The target was the gamma-butyrobetaine hydroxylase-like N-terminal domain-containing protein from Planctomycetota.

Target sequence: MSASPIDIRALRDESRFEFVWPGGETTTLPFRFLRGRCPCANCVSENTGERLVGPEDVPADIAPVSLDTAGNYALKIGWSDNHDTGLFTWTYLKQLAHEHSQNQ

Starting minibinder: NMLVRIFERMLEISDELADIVAERGSEEARELLIMIYETLIILANEIIEMYKKMGLHKEVSETKQLRNINRMEKKRLQ

The predicted pose of the binder on its target:
Amino acid sequence: MSASPIDIRALRDESRFEFVWPGGETTTLPFRFLRGRCPCANCVSENTGERLVGPEDVPADIAPVSLDTAGNYALKIGWSDNHDTGLFTWTYLKQLAHEHSQNQ
Amino acid sequence: NMLVRIFERMLEISDELADIVAERGSEEARELLIMIYETLIILANEIIEMYKKMGLHKEVSETKQLRNINRMEKKRLQ
Repeated sequence: MSASPIDIRALRDESRFEFVWPGGETTTLPFRFLRGRCPCANCVSENTGERLVGPEDVPADIAPVSLDTAGNYALKIGWSDNHDTGLFTWTYLKQLAHEHSQNQ
Repeated sequence: NMLVRIFERMLEISDELADIVAERGSEEARELLIMIYETLIILANEIIEMYKKMGLHKEVSETKQLRNINRMEKKRLQ
């Protein structure tokens, strides 16, 4: 059972996403945190798995400029720094939200 | 394309199993999930080569991202 969200909100005044999941649970991810965890080849080395671009390298005012779904399994995000290769699976988004909440 | 459909179906299965691991903490489910991510990585490698030969560069980039996620998730479970 794919766990796609019921609702996705970009709260631009607060610089964060809010995701509403089936069953009613909500999770939050700041834009900068999520952008800094982009899994694309420019952000994570294909050869070593090392993170090349992290949250500290992302503009503080980063924001999404486009949101689309990819199949039943991922959110595609275009970012204001012209980074448009971001593809985030629902599992990855949930895991990042969990990681973020633990670091608060 | 059948290979891509298998890959996408296995991504969905990994999502379901990840929920089970999170809810129950089952070691058996965790080990199975690691194996599913290993298989997803192998399938992604094949799909990437297929898309390269077809000149479908956007699809290559997207499949590489999914492979990176699968690698990161596998590492986190180990």

All structures, and every verdict on whether binding rose, fell or held steady, came from computation rather than measurement.

## Design 1: E12A, K58M, R76Q

Binder Glu12 grazed the target's Asn72, Lys58 sat near the target's like-charged Lys76, and Arg76 rested against target Gln95. Replacing all three was predicted to be deleterious. The variant could not be placed reliably on the target, so no one mutation could be blamed, and the starting binder remained the parent sequence.

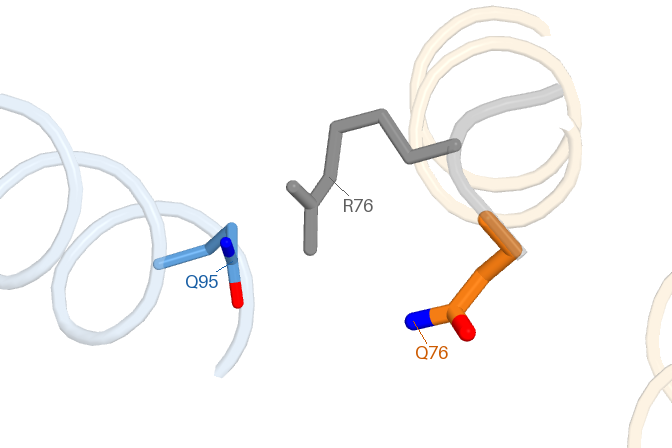
R76Q near target Gln95, overlaid on the parent's pose, with the old side chain gray, the new one orange and target residues blue. These views use one predicted model apiece and draw its polar contacts as dashes; the description keeps to bonds found in a majority of the models.

## Design 2: E16K, A18E, E73S

In the binder, Glu16 lay against the target's Met1 and hydrogen-bonded to its backbone, Ala18 brushed target Thr91, and Glu73 leaned on target Gln95. The mutations were predicted to be neutral and were not kept. Lys16 found no steady partner, while Glu18 and Ser73 both hydrogen-bonded to Gln95. These gains may have offset losses elsewhere, including the salt bridge from binder Asp19 to target Lys94.

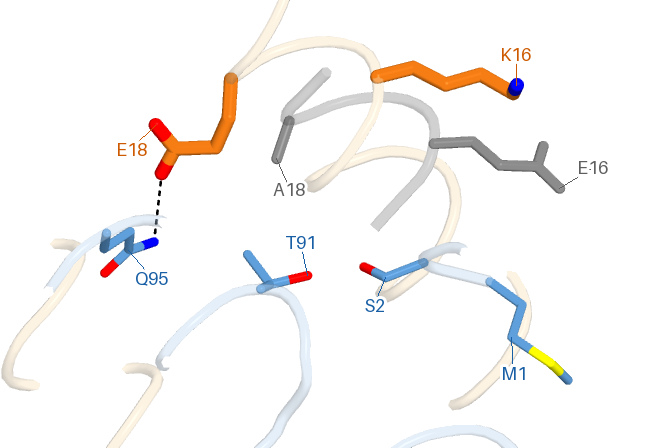
E16K and A18E with target Met1, Ser2, Thr91 and Gln95.

## Design 3: E16F, K58W, S61Q

Aromatic rings replaced binder Glu16, which touched target Met1, and binder Lys58, near target Lys76. Binder Ser61, with no steady contact, became glutamine. By the model, this design was less likely to bind. Its position on the target was uncertain, leaving it unclear whether the bulky rings were responsible.

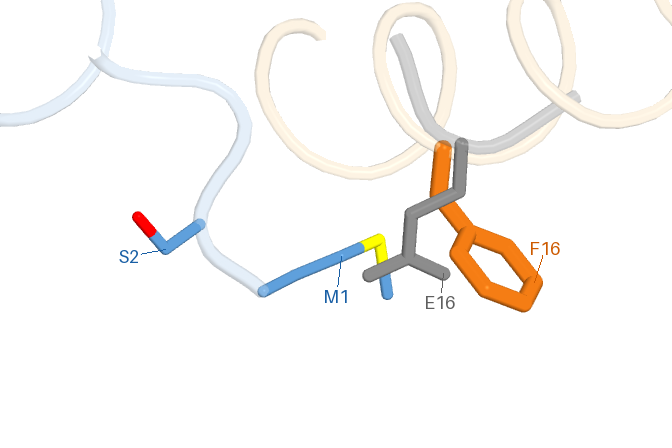
E16F beside target Met1 and Ser2.

## Design 4: E16D, E73F

Binder Glu16, bonded to the backbone of target Met1, was shortened, and binder Glu73, against target Gln95, became aromatic. Computed binding stayed about level, and the parent sequence stood. Asp16 kept the hydrogen bond, and Phe73 spread across the target's Thr91, Tyr92 and Gln95. The salt bridge from binder Asp19 was again lost, perhaps cancelling the added packing.

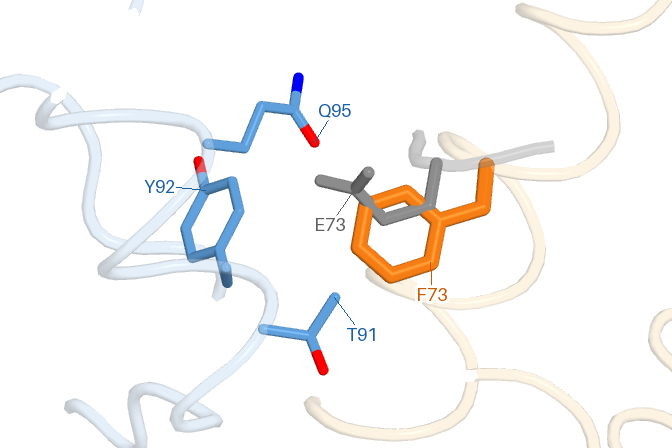
E73F with target Thr91, Tyr92 and Gln95.

## Design 5: K58A, I69A

Alanine replaced binder Lys58, near target Lys76, and binder Ile69, which nestled among the target's Pro39, Thr89 and Tyr92. The result was expected to be a much weaker binder, and no dependable complex emerged. Trimming isoleucine to a methyl group probably left a largely nonpolar patch unfilled, although I69A was not tested alone.

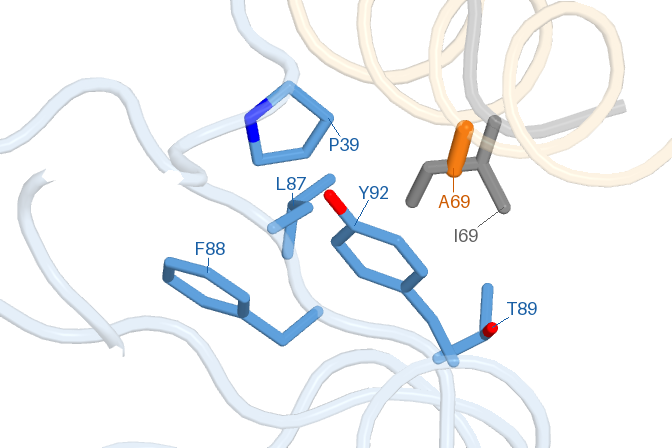
I69A among target Pro39, Leu87, Phe88, Thr89 and Tyr92.

## Design 6: D19E, Q65R

Binder Asp19 formed a salt bridge with target Lys94. Binder Gln65 touched the target's Cys40 and Leu87 and hydrogen-bonded to the backbone of its Thr85 and Leu87. Lengthening both side chains was computed to be unfavorable, and the binding mode became uncertain. Arginine may have been too large for a site so close to the target's main chain, but D19E could also have contributed.

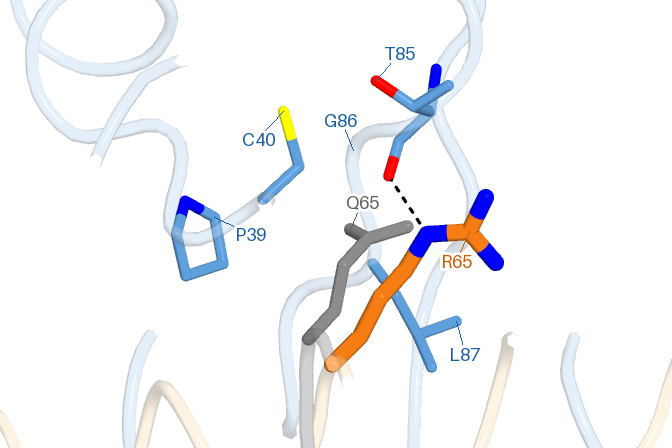
Q65R with target Pro39, Cys40, Thr85, Gly86 and Leu87.

## Design 7: E62G, K64P

Both positions lay in the binder's third helix, where Glu62 paired with target Lys76 and touched target Leu87, and Lys64 paired with target Glu46. Computed binding went down sharply, with no trustworthy placement. Two salt bridges were removed, and since glycine loosens a helix and proline breaks its backbone hydrogen bonding, the helix itself probably suffered.

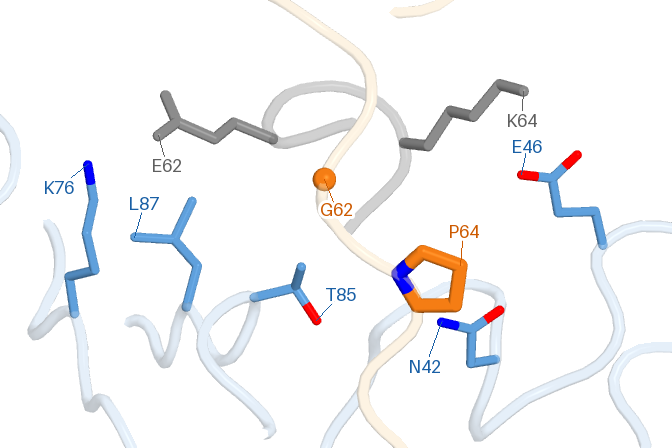
E62G and K64P, overlaid on the parent's pose, near target Glu46, Lys76 and Leu87.

## Design 8: L43M, K58R

Leu43, in the binder's second helix, had no steady target contact, and binder Lys58 lay near target Lys76. The pair of mutations was predicted to be beneficial, and this design became the parent sequence. Met43 stayed off the interface and Arg58 still faced a like charge, so their own contacts did not explain the gain. Elsewhere, binder Glu12 now packed against and hydrogen-bonded to target Asn72, suggesting a small shift in how the binder sat.

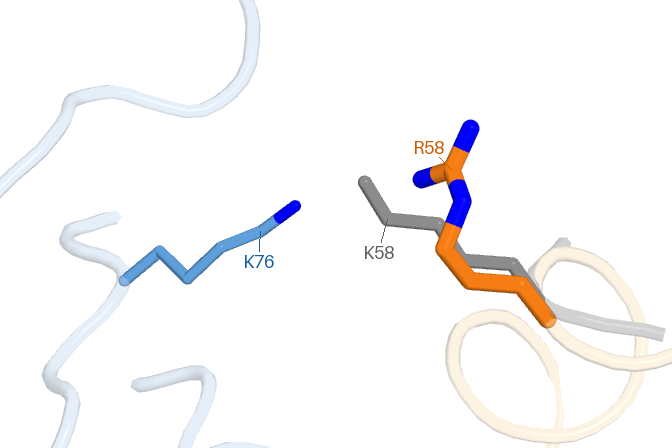
K58R beside target Lys76.

## Design 9: E12M

Binder Glu12, now hydrogen-bonded to target Asn72 and resting against it, was changed alone. The methionine variant was expected to be a weaker binder. Met12 only skimmed Asn72, and new contacts elsewhere, including a salt bridge from binder Asp15 to target Lys94, did not compensate. A polar side chain probably suited the asparagine's amide better.

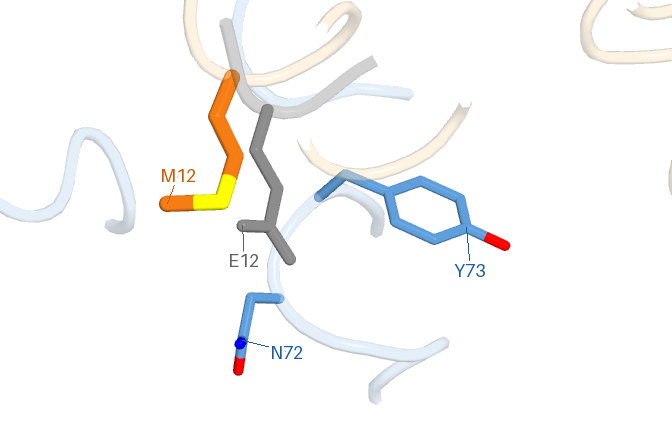
E12M with target Asn72 and Tyr73.

## Design 10: E16D, D19E, L66F

Binder Glu16 bonded to the backbone of target Met1, Asp19 paired with target Lys94, and Leu66 lay against target Tyr73 and Leu87. Together the mutations were computed to be unfavorable, and the complex could not be modelled with confidence. E16D had been tolerated in design 4, so suspicion fell on the longer acid at 19 or a ring crowding position 66.

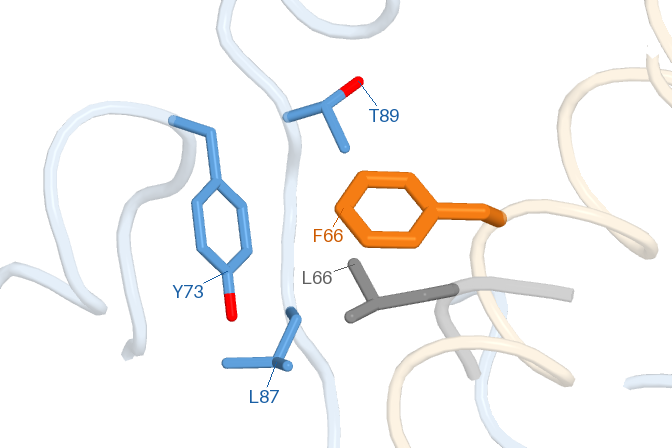
L66F with target Tyr73, Leu87 and Thr89.

## Design 11: E12F, D15E

In the binder's first helix, Glu12 hydrogen-bonded to target Asn72 and Asp15 to target Thr91. The double mutant was less likely to bind, by the model, and had no well-defined position on the target. Losing the polar group at 12 echoed design 9, though the extra length of Glu15 may also have mattered.

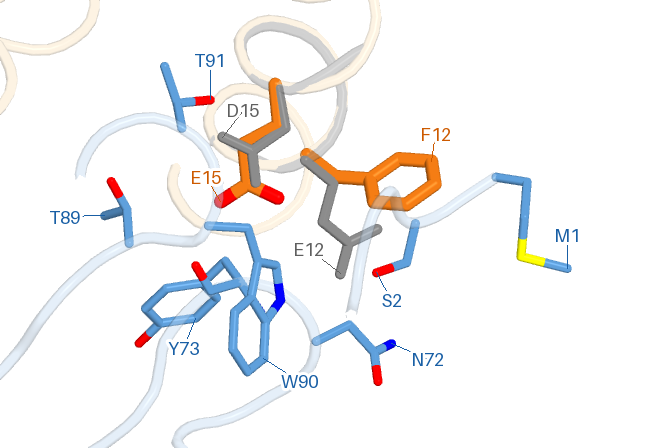
D15E and E12F, overlaid on the parent's pose, near target Asn72, Tyr73, Trp90 and Thr91.

## Design 12: D15N

Binder Asp15, hydrogen-bonded to target Thr91, was exchanged for its amide. Computed binding went up greatly, and D15N joined the parent sequence.

Asn15 kept that bond, added hydrogen bonds to the backbone of the target's Tyr73 and Thr91, and settled against its Trp90. Asparagine is about the size of aspartate but can donate hydrogen bonds as well as accept them, and costs less to bury, which likely suited this spot against the target's main chain. Binder Ala18, Gln65 and Asn68 also gained packing on target Thr91, Pro39 and Val44, respectively, while binder Glu12 lost its hydrogen bond.

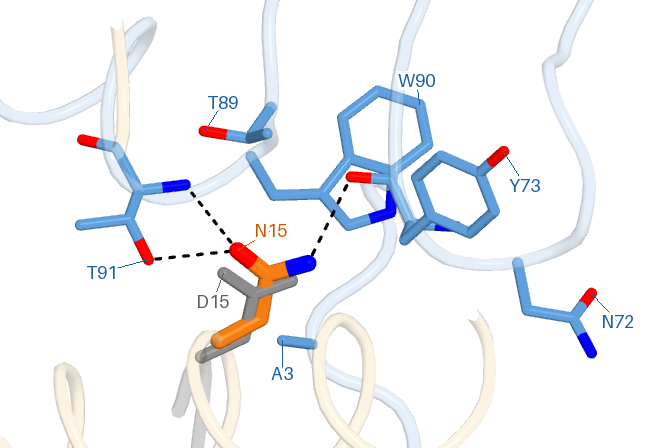
D15N with target Ala3, Asn72, Tyr73, Thr89, Trp90 and Thr91.

## Design 13: M54K

Met54, in the binder's second helix, made no steady contact with the target. Lysine there was predicted to be strongly deleterious. It made no lasting contact either, and binder Asn68 slipped off target Val44, which hardly explained so large a drop. The methionine may have supported packing between the binder's own helices.

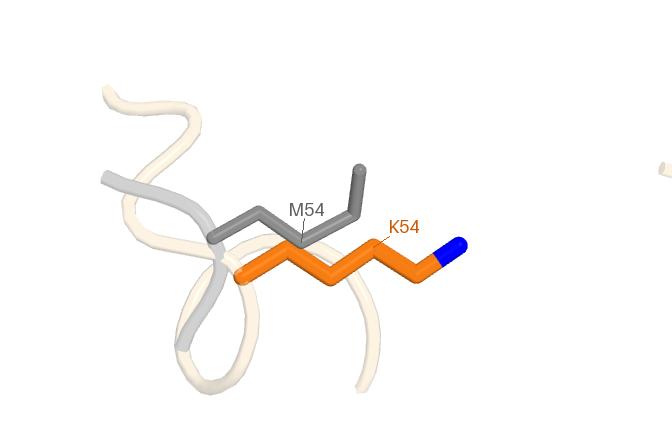
M54K, with no target residue close enough to be drawn.

## Design 14: E8F

Binder Glu8 lay against target Tyr73 and hydrogen-bonded to it. With phenylalanine, the design was expected to be a far weaker binder. The ring still touched Tyr73 but could not make the hydrogen bond, and binder Asn15 lost both its backbone bonds and its contact with target Trp90. The bulkier residue probably nudged the first helix out of its best position.

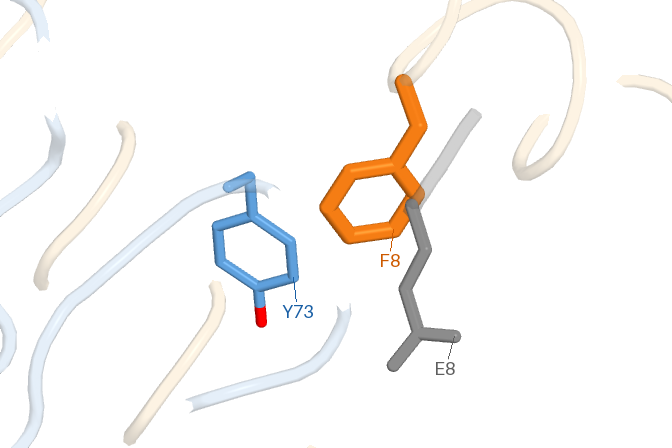
E8F beside target Tyr73.

## Design 15: N68S, E73Q

Binder Asn68 hydrogen-bonded to the backbone of target Pro39 and touched target Val44, while binder Glu73 rested on target Thr91. These mutations were computed to be highly unfavorable. Ser68 scarcely reached Pro39, and the binder lost Lys64's salt bridge to target Glu46 and Glu8's bond to target Tyr73. New links from binder Gln73 to target Gln95 and binder Arg76 to target Glu99 did not make up for this. Since position 73 had tolerated other residues, the short serine was the likelier cause.

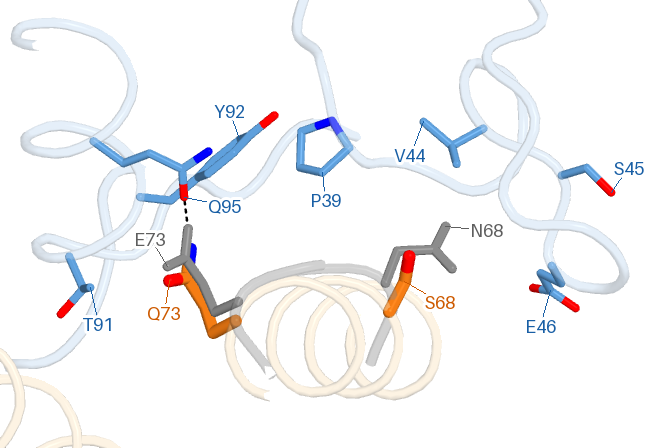
N68S and E73Q with target Pro39, Val44, Glu46, Thr91 and Gln95.

## Design 16: Q65A, M72P, R76K

Binder Gln65 touched target Pro39 and Cys40 and bonded to the backbone of target Thr85 and Leu87. Binder Met72 lay on target Tyr92, and binder Arg76 hydrogen-bonded to target Gln95. Computed binding fell steeply, and no convincing complex was found. Proline within the third helix was a plausible culprit, but the three effects could not be separated.

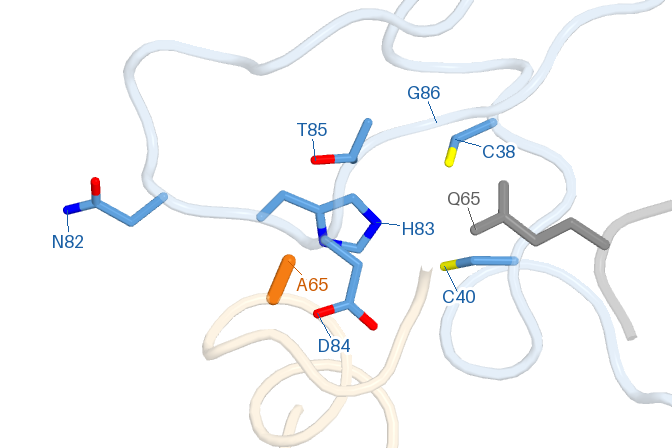
Q65A, overlaid on the parent's pose, near target Cys38, Cys40, Asp84, Thr85 and Gly86.

## Design 17: Y37M, L66T, R71K

Binder Tyr37 grazed target Thr91, Leu66 packed against target Tyr73 and Leu87, and Arg71 hydrogen-bonded to the backbone of target Glu46. By the model, the variant was much less likely to bind, and its placement was unreliable. Threonine is smaller, more polar and less suited to helices than leucine, so L66T may have eroded a hydrophobic contact, though the other mutations were not ruled out.

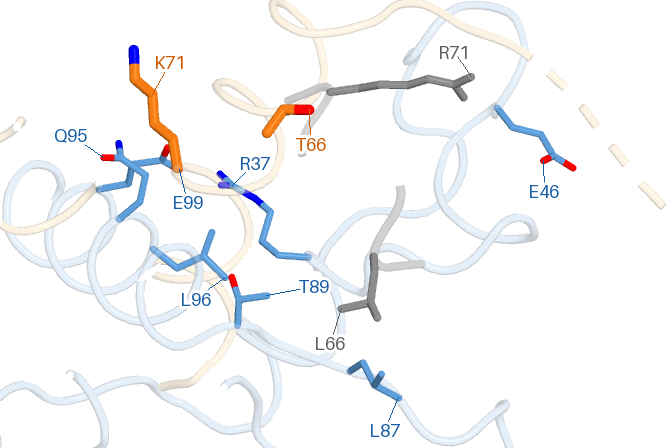
L66T and R71K, overlaid on the parent's pose, with target Glu46, Leu87 and Thr89.

## Design 18: N15L, A18F, E73Q

Binder Asn15 held its hydrogen bonds to target Tyr73 and Thr91, and binder Ala18 and Glu73 both touched that threonine. The combination was predicted to be severely deleterious. Leu15 packed against the target's Ala3, Trp90, Thr91 and Lys94, Phe18 reached along the target's helix to His98, and Gln73 bonded to the Thr91 backbone. Broader packing apparently could not replace the asparagine's hydrogen bonds. The binder also lost Glu8's bond to target Tyr73 and Arg67's salt bridge to target Glu46.

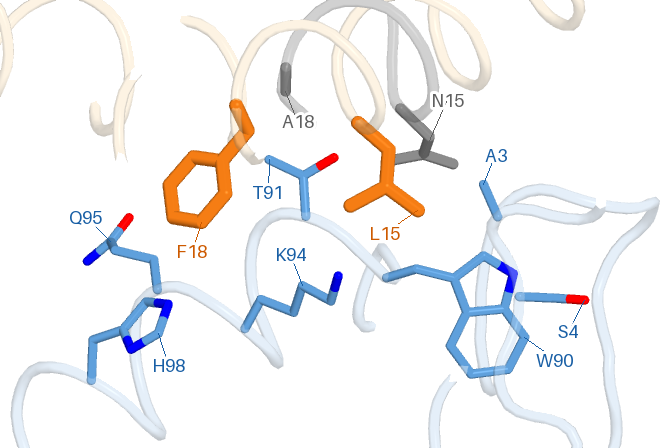
N15L and A18F with target Ala3, Trp90, Thr91, Lys94, Gln95 and His98.

## Design 19: L56D, E62D, Q65A

Leu56, in a binder loop, had no steady target contact. Binder Glu62 paired with target Lys76 and touched target Leu87, and binder Gln65 lay on target Pro39 and Cys40 while bonding to the target's backbone. The three mutations were computed to be favorable and were carried forward.

Asp56 stayed off the interface, Asp62 kept both contacts, and Ala65 kept the packing without the hydrogen bonds. Binder Lys64 now touched target Ala41, Asn68 bonded to the backbone of target Val44, and Ile69 reached target Phe88. Shorter side chains may have let the third helix settle closer, although no single mutation could be credited. The result also suggested that Q65A was not the main problem in design 16.

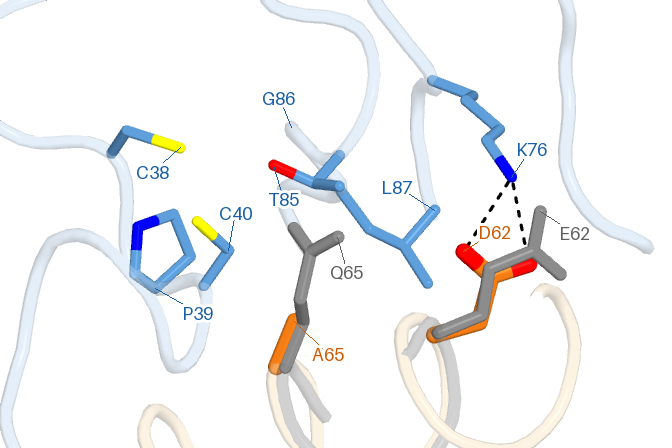
Q65A and E62D with target Pro39, Cys40, Lys76, Thr85 and Leu87.

## The final design and what the predictions favored

Design 19 was the best overall, carrying D15N, L43M, L56D, K58R, E62D and Q65A. Its interface was modelled with confidence, and it was expected to be a much stronger binder than the starting sequence.

Final sequence: NMLVRIFERMLEISNELADIVAERGSEEARELLIMIYETLIIMANEIIEMYKKMGDHREVSDTKALRNINRMEKKRLQ

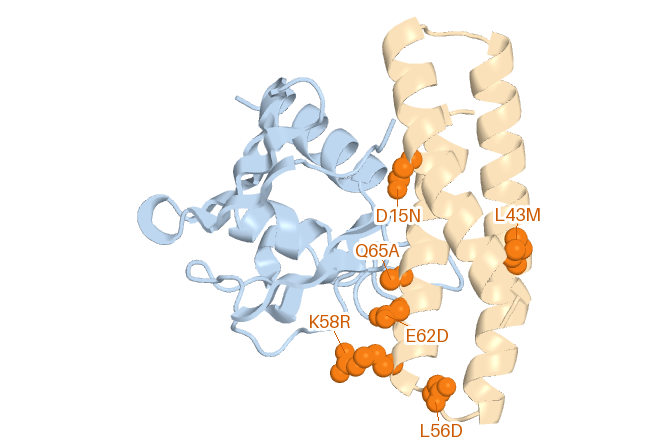
The final complex, with the target pale blue, the binder pale orange and side chains that differ from the start as orange spheres.

On the binder's first helix, the predictions most clearly favored asparagine at 15, able to hydrogen-bond to the backbone of target Tyr73 and Thr91. They preferred glutamate to nonpolar replacements at binder positions 8 and 12, facing target Tyr73 and Asn72.

On the third helix, the favored designs kept aliphatic Leu66 and Ile69, along with Met72, over the target's Tyr73, Leu87, Pro39 and Tyr92. Asn68 reached the target's backbone, and alanine sufficed at 65. Complementary charges surrounded this patch: binder Asp62 met target Lys76, Arg58 met target Asp84, and Lys64 and Arg67 met target Glu46, while Asp19 on the first helix met target Lys94. Most of these positions were changed only in combination or not at all, so their individual importance was less certain.

Binder positions 16 and 73 appeared tolerant. The predictions argued against proline or glycine in the third helix, shrinking binder residues 66, 68 or 69, placing lysine at 54, and trading well-placed hydrogen bonds for hydrophobic bulk.